# Mutating a minibinder against glycine cleavage system protein H

The target, glycine cleavage system protein H from Lactiplantibacillus: MSKNESAWKTMLNYYKEEHQAIHAPMVYGDLWVQTKSRQRFVFGLTADAQAALGDVLTITTPANNVHINAGETLITITGTQETKQLASPFSVTVQKINTDLADQPALIGQQAEKDNWLAKVKAD

The starting design, a 90-residue helical minibinder: SMFTERIIAQLRRLYAEMEELRRRLRDGEVSWDEANERHGDLYEAFLDTATELKDSGENPTADENAQLEDVFSKFFASAKATSRLLDALA

Backbone model:
Amino acid sequence: MSKNESAWKTMLNYYKEEHQAIHAPMVYGDLWVQTKSRQRFVFGLTADAQAALGDVLTITTPANNVHINAGETLITITGTQETKQLASPFSVTVQKINTDLADQPALIGQQAEKDNWLAKVKAD
Amino acid sequence: SMFTERIIAQLRRLYAEMEELRRRLRDGEVSWDEANERHGDLYEAFLDTATELKDSGENPTADENAQLEDVFSKFFASAKATSRLLDALA
């Protein structure tokens, strides 16, 4: 490393880029999927899916600790324009549901995509 | 500066917390799931705290830059060792 550069800034950039690459959300159908830690993921609604739904009217969620197989419906969302069944991209156990959204589905249209998280899950 | 010194102290505390987490995990004092979550939280807190300094416009002294390099080296070695222990116990 150059001794005229701040080594800690170089290290910071390296570890931030690595961390961001690992934790960058990925899109699977109507879900964005973010890695939180080993086997732990956050699933949320993409902006494209929200636009397709229109005004969101209801969100049907599973109970905590329910196991959902890959390809099975995790969450059903009904909007003014359509109903979407959101399949899990891989087998998971539900750890936490966003009850604020389940109780007030209209929040989806009022907040940024990153705040539209639906479920925290543990992969098999 | 006082701001830079406060950041260095905070980074050192995060290093100490990562070391303590690894010890507790090794000794069975914390569950795997709790340790896994805490490891991620400490990692993010370290990056965020250091970013605050980088973005502040502060120009650390040569001594402060040396202290920052030292705590960075220690923290990321500790975080890597903790990650390896989590992998081994998974």
């Amino acid at each position: 490393m150059s001794k005229n550069e701040s080594a800690w800034k170089t290290m910071l950039n390296y570890y931030k880029e690595e961390h961001q690459a690992i934790h960058a959300p990925m899109v699977y159908g109507d879900l964005w999927v973010q890695t939180k830690s080993r086997q732990r993921f956050v699933f949320g609604l993409t902006a494209d899916a929200q636009a397709a739904l229109g005004d969101v009217l209801t969100i049907t969620t599973p109970a905590n600790n329910v196991h959902i197989n890959a390809g099975e419906t995790l969450i059903t969302i009904t909007g003014t324009q359509e109903t979407k069944q959101l399949a899990s991209p891989f087998s998971v156990t539900v750890q936490k549901i966003n009850t604020d959204l389940a109780d007030q589905p209209a929040l989806i249209g009022q907040q940024a995509e990153k705040d539209n998280w639906l479920a925290k899950v543990k992969a098999d | 500066s006082m701001f830079t010194e406060r950041i260095i102290a905070q980074l050192r505390r995060l290093y100490a917390e990562m070391e303590e987490l690894r010890r507790r995990l090794r000794d069975g004092e914390v569950s795997w799931d709790e340790a896994n979550e805490r490891h991620g939280d400490l990692y993010e807190a370290f990056l965020d705290t250091a970013t605050e300094l980088k973005d502040s416009g502060e120009n650390p002294t040569a001594d402060e830059n040396a202290q920052l390099e030292d705590v960075f080296s220690k923290f990321f070695a500790s975080a890597k060792a903790t990650s390896r222990l989590l992998d081994a116990l998974a």

The target offered a helical face, with Trp8, Met11, Leu12, Tyr15, Lys16 and His19, and a basic patch, with Arg38 in a loop and Arg40 and Lys122 on strands. The binder met both through its second and third helices.

All structures and outcomes here were computed, not measured. Each mutant was made from the incumbent, the best design so far, and compared with it.

## 1. Positions 36, 53 and 69

Asn36Asp + Leu53Tyr + Glu69Ile was predicted to bind about as well as the starting design, which stayed the incumbent. Asp36 kept its hydrogen bonds to target Ser37 and the Arg38 backbone, and added a salt bridge to Arg38. Tyr53 still lay against target Trp8, while Ile69 reached beyond Ala7 to Asn4 and Trp8. The extra contacts brought no net gain.

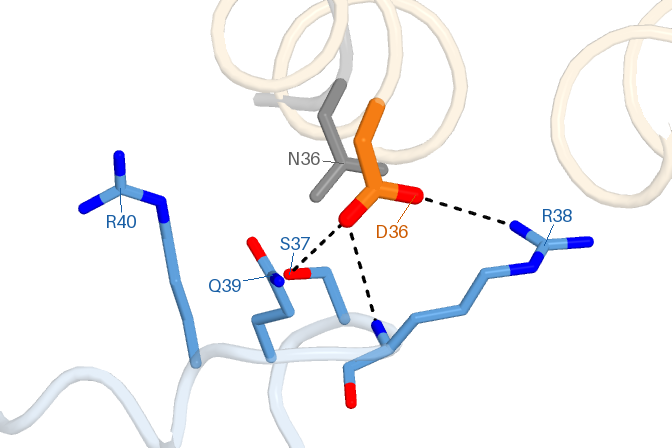
Asn36Asp beside target Ser37, Arg38 and Arg40, with the old side chain gray, the new one orange and the target's residues blue. Only one of the repeated predictions is pictured each time, with dashes for its possible hydrogen bonds; the text counts only contacts that most of the models share.

## 2. Positions 32 and 54

The calculation was indifferent to Trp32Tyr + Lys54Gln. The smaller ring at 32 only grazed target Arg38, where tryptophan had rested against it. Gln54 preserved the contacts with target Trp8, Leu12 and Asn13 and added a hydrogen bond to Lys16. Loss and gain may have cancelled.

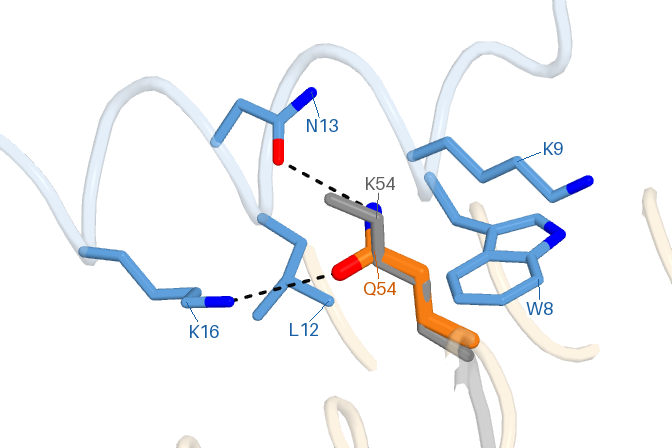
Lys54Gln with target Trp8, Leu12, Asn13 and Lys16.

## 3. Positions 54 and 87

Lys54Glu + Asp87Asn also left predicted binding about level. Glu54 traded a hydrogen bond to target Asn13 for a salt bridge to Lys16, whereas Asn87 exchanged its salt bridge to target Arg38 for a hydrogen bond and packing. Binder Thr51 lost its bond to target Lys16, so the new charge pair may just have replaced an existing partnership.

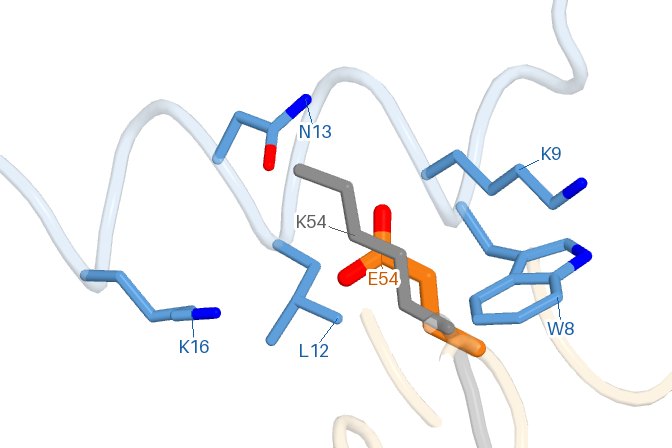
Lys54Glu with target Leu12, Asn13 and Lys16.

## 4. Positions 44, 68 and 76

Glu44Asp + Leu68Asp + Phe76Leu was strongly disfavored by the calculation, which could not place the binder reliably. The original residues had touched target His19, Trp8 and Tyr15, respectively. Burying a carboxylate at 68 against tryptophan would probably be costly, but without a dependable structure no one mutation could be blamed.

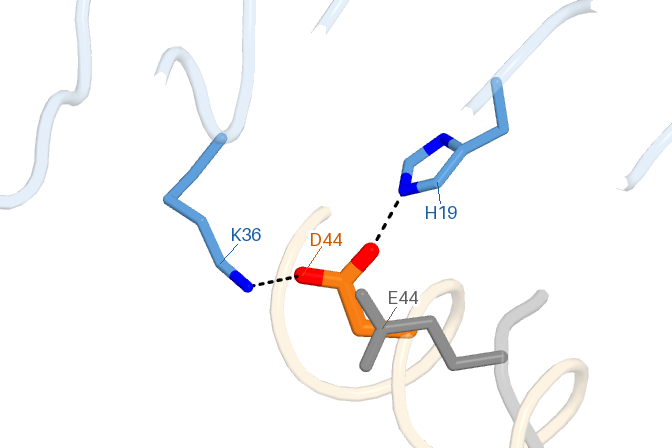
Glu44Asp with target His19 and Lys36.

## 5. Positions 16, 36 and 40

Ala16Asn + Asn36Asp + Gly40Glu was predicted to bind better and became the incumbent. Where glycine had made no lasting contact, Glu40 hydrogen-bonded to target His19 and His23 and lay against Lys36. Asp36 again paired with target Arg38, and binder Glu44 gained a salt bridge to target Lys36.

Binder position 16 stayed clear of the target, and Asp36 had already appeared in a neutral mutant. Glu40 was thus a plausible source of the gain, though it was never tested alone.

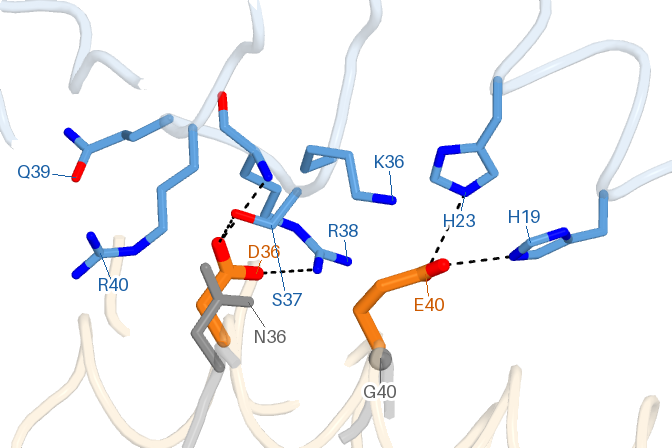
Asn36Asp + Gly40Glu with target His19, His23, Lys36, Ser37 and Arg38.

## 6. Positions 44 and 72

Glu44Tyr + Phe72Arg was expected to hurt. Tyr44 still touched target His19 but could not form the salt bridge to Lys36. Phe72 had nestled among target Trp8, Met11 and Leu12; arginine left Leu12 and hydrogen-bonded to Tyr15. A charge in this nonpolar patch may have cost more than that bond repaid.

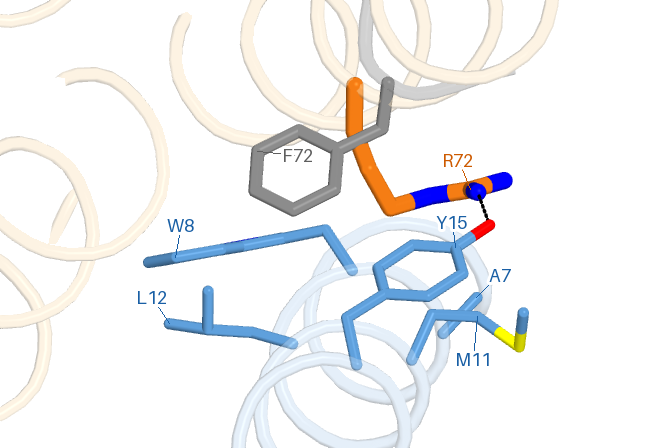
Phe72Arg with target Trp8, Met11, Leu12 and Tyr15.

## 7. Positions 72 and 90

With Phe72Val + Ala90Arg, the prediction hardly moved. Valine held on to target Trp8 and Met11 but fell short of Leu12, and Arg90 merely brushed target Arg38 and Gln39. An aromatic ring at 72 appeared dispensable.

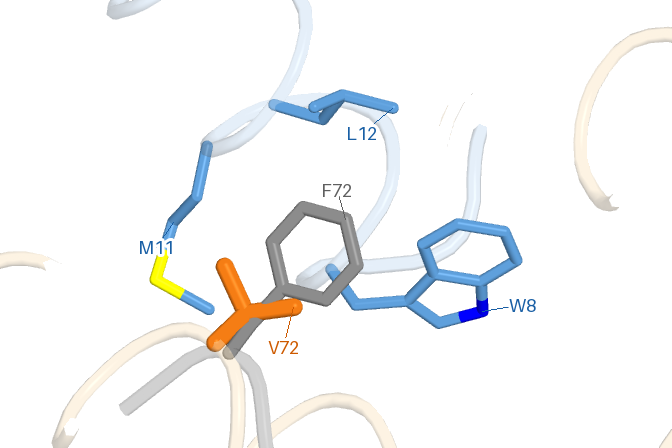
Phe72Val with target Trp8, Met11 and Leu12.

## 8. Positions 36 and 37

Asp36Lys + Glu37Leu was predicted to bind worse. Lys36 in the binder only leaned on target Ser37, forfeiting the aspartate's hydrogen bonds and its salt bridge to Arg38. Leu37 scarcely reached target Arg40, the glutamate's former charge partner, and binder Asp33 lost target Lys122. Replacing two acids and adding a positive charge probably suited this basic patch poorly.

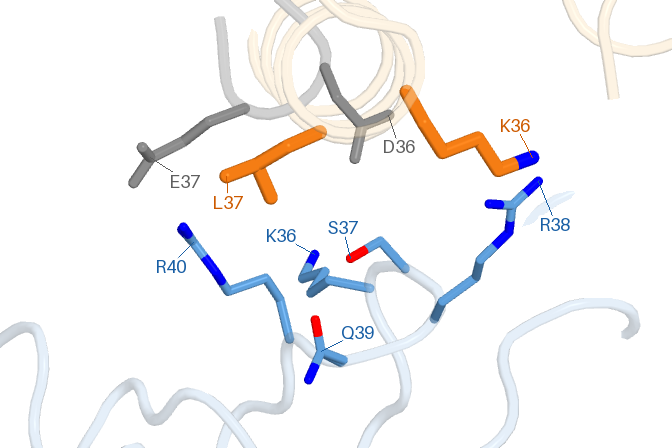
Asp36Lys + Glu37Leu with target Ser37, Arg38 and Arg40.

## 9. Positions 53 and 72

The calculation heavily disfavored Leu53Arg + Phe72Trp. Arg53 remained against target Trp8, now as a charged neighbor. Trp72 left Trp8 and lay on target Met11, Leu12 and Tyr15, while binder Leu47 lost Tyr15 and Glu44 lost its salt bridge to target Lys36. The bulkier ring, the new charge or both may have unsettled the nonpolar packing.

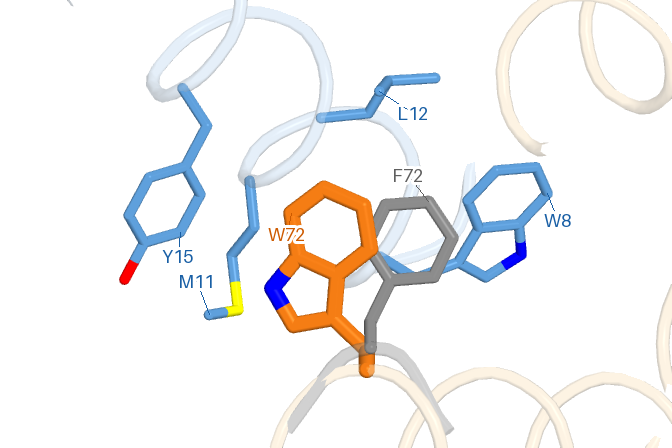
Phe72Trp with target Trp8, Met11, Leu12 and Tyr15.

## 10. Positions 51 and 54

Thr51Gln + Lys54Ile was expected neither to help nor to hurt. Gln51 maintained the hydrogen bond to target Lys16. Ile54 gave up the bond to target Asn13 but covered Trp8, Lys9 and Leu12. Every residue tried at 54 touched Trp8 and Leu12, suggesting that its carbon atoms mattered more than its tip.

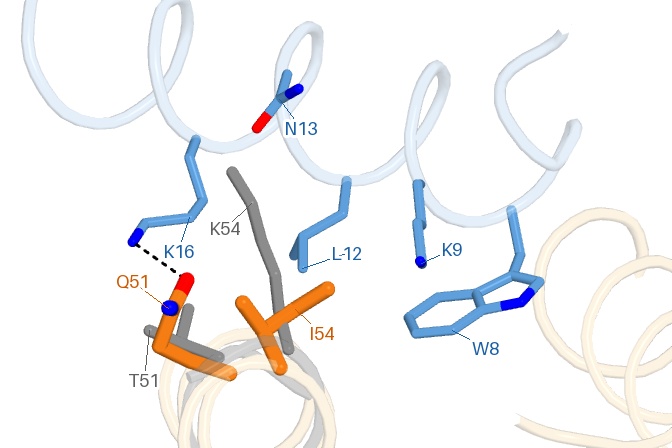
Thr51Gln + Lys54Ile with target Trp8, Lys9, Leu12, Asn13 and Lys16.

## 11. Positions 37 and 44

Predicted binding was essentially unchanged for Glu37Pro + Glu44His. The salt bridges to target Arg40 and Lys36 both disappeared, although His44 still met target His19. Neither charge pair seemed essential, which cast doubt on the lost bridge as the reason mutant 6 had suffered.

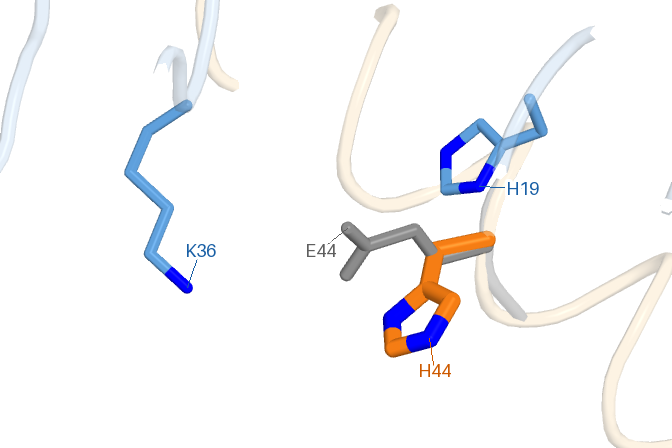
Glu44His with target His19 and Lys36.

## 12. Positions 13, 51 and 72

Arg13Glu + Thr51Ser + Phe72Ile drew level with the incumbent in the calculation. Binder position 13 had no persistent target contact before or after, and serine's hydroxyl preserved the bond to target Lys16. Like valine, the β-branched Ile72 contacted target Trp8 and Met11 but missed Leu12.

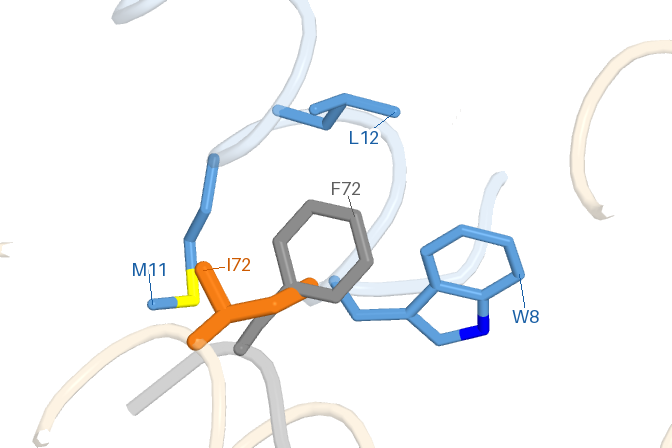
Phe72Ile with target Trp8, Met11 and Leu12.

## 13. Positions 36 and 37

Asp36Asn + Glu37Asp was disfavored by the calculation. Asn36 retained the hydrogen bond to target Ser37 but lost its hold on Arg38. The shorter Asp37 no longer reached target Arg40, which paired with binder Asp33. Since proline at 37 had been tolerated, the loss at 36 was the likelier cause.

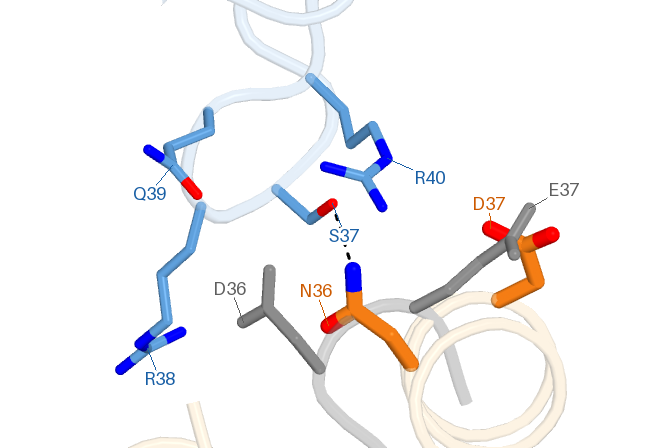
Asp36Asn + Glu37Asp with target Ser37, Arg38 and Arg40.

## 14. Positions 37 and 72

Glu37Met + Phe72Leu was expected to help, and it took over as the incumbent. Met37 lay along target Arg40 without a salt bridge, while binder Asp33 picked one up with that arginine. Leu72 touched target Trp8, Met11 and Leu12, as phenylalanine had and valine and isoleucine had not. Leucine may have fitted the patch more comfortably, but the two mutations' contributions could not be separated.

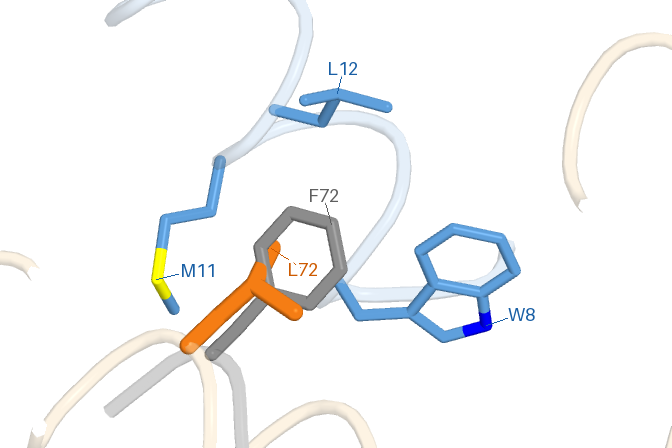
Phe72Leu with target Trp8, Met11 and Leu12.

## 15. Positions 47, 76 and 86

Leu47Tyr + Phe76Trp + Leu86Asp was predicted to bind far worse, and the binder shifted on the target. Tyr47 lost target His19 and gained Leu12, Trp76 traded target Met11 for Glu18, and Asp86 touched target Arg40 where leucine had lain on Arg38. Binder Trp32 also left Arg38. The larger rings beside target Tyr15 may have levered the helices out of place.

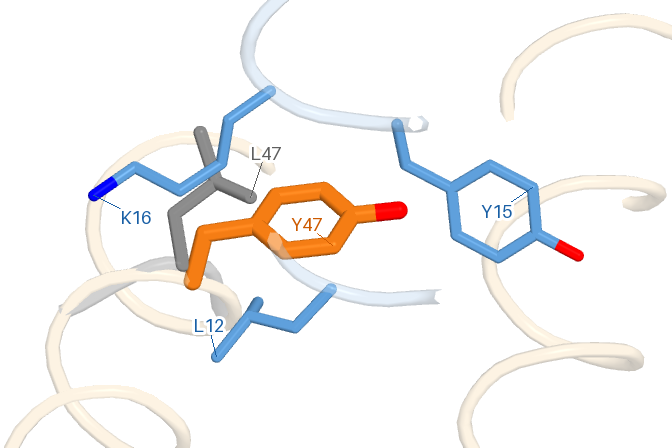
Leu47Tyr with target Leu12, Tyr15 and Lys16, the old binder laid onto the new pose.

## 16. Positions 65, 73 and 83

The calculation expected Asn65Met + Ser73Ala + Ser83Tyr to hurt. Met65 touched target Trp8 but lacked asparagine's hydrogen bond to it, and position 73 stayed at the fringe of target Met11. Tyr83 replaced serine's hydrogen bonds to target Arg38 with packing, and binder Asp36 lost its salt bridge there. Added bulk apparently did not make up for these polar contacts.

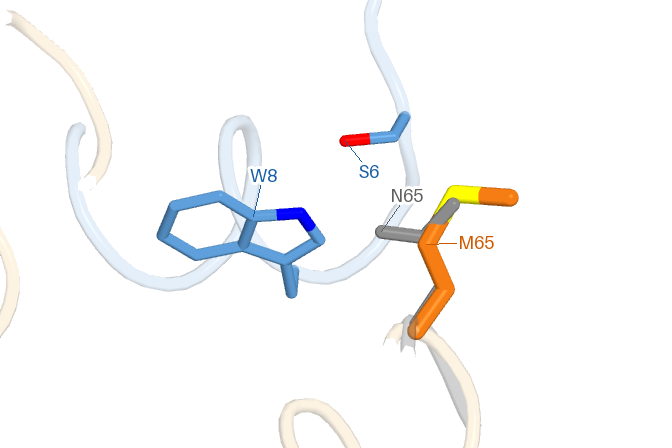
Asn65Met with target Ser6 and Trp8.

## 17. Positions 32 and 73

Trp32Glu + Ser73Phe made no clear difference to predicted binding. Glu32 abandoned tryptophan's contacts with target Arg38 and Gln39, and Phe73, like serine, only skimmed target Met11. The contacts did not explain why losing the large ring cost so little.

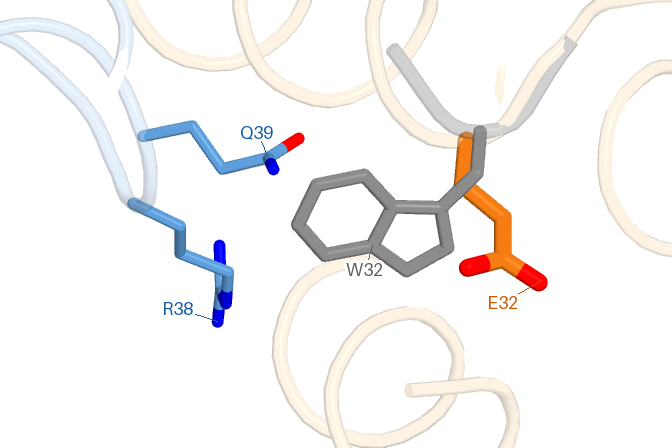
Trp32Glu with target Arg38 and Gln39.

## What the predictions favored

The best design was mutant 14, carrying Ala16Asn + Asn36Asp + Glu37Met + Gly40Glu + Phe72Leu. Its interface was modelled with confidence, and it was predicted to bind far better than the start.

Its sequence: SMFTERIIAQLRRLYNEMEELRRRLRDGEVSWDEADMRHEDLYEAFLDTATELKDSGENPTADENAQLEDVLSKFFASAKATSRLLDALA

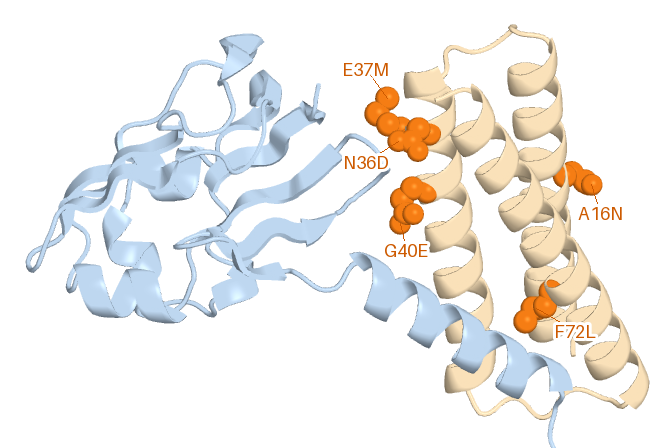
The final complex, with the target pale blue, the binder pale orange and the side chains that differ from the start as orange spheres.

On the target's helical face, the predictions favored nonpolar side chains of fitting size: binder Leu53, Leu68 and Leu72 around target Trp8, and Leu47 and Phe76 against target Tyr15. Hydrogen bonds bordered this core, from binder Asn65 to target Trp8, Thr51 to target Lys16, and Glu40 to target His19 and His23.

At the basic patch, they favored acids and small polar groups: binder Asp36, Ser83 and Asp87 around target Arg38, and Asp33 with target Arg40 and Lys122, alongside the packing of binder Met37. Binder positions 32, 51, 54 and 73 tolerated variety.

Since mutations came in groups, the cautions remain inferences. The predictions argued against charges at binder positions 53, 68 and 72, larger rings at 47, 72 and 76, and giving up the acid at 36 or the hydrogen bonds at 65 and 83.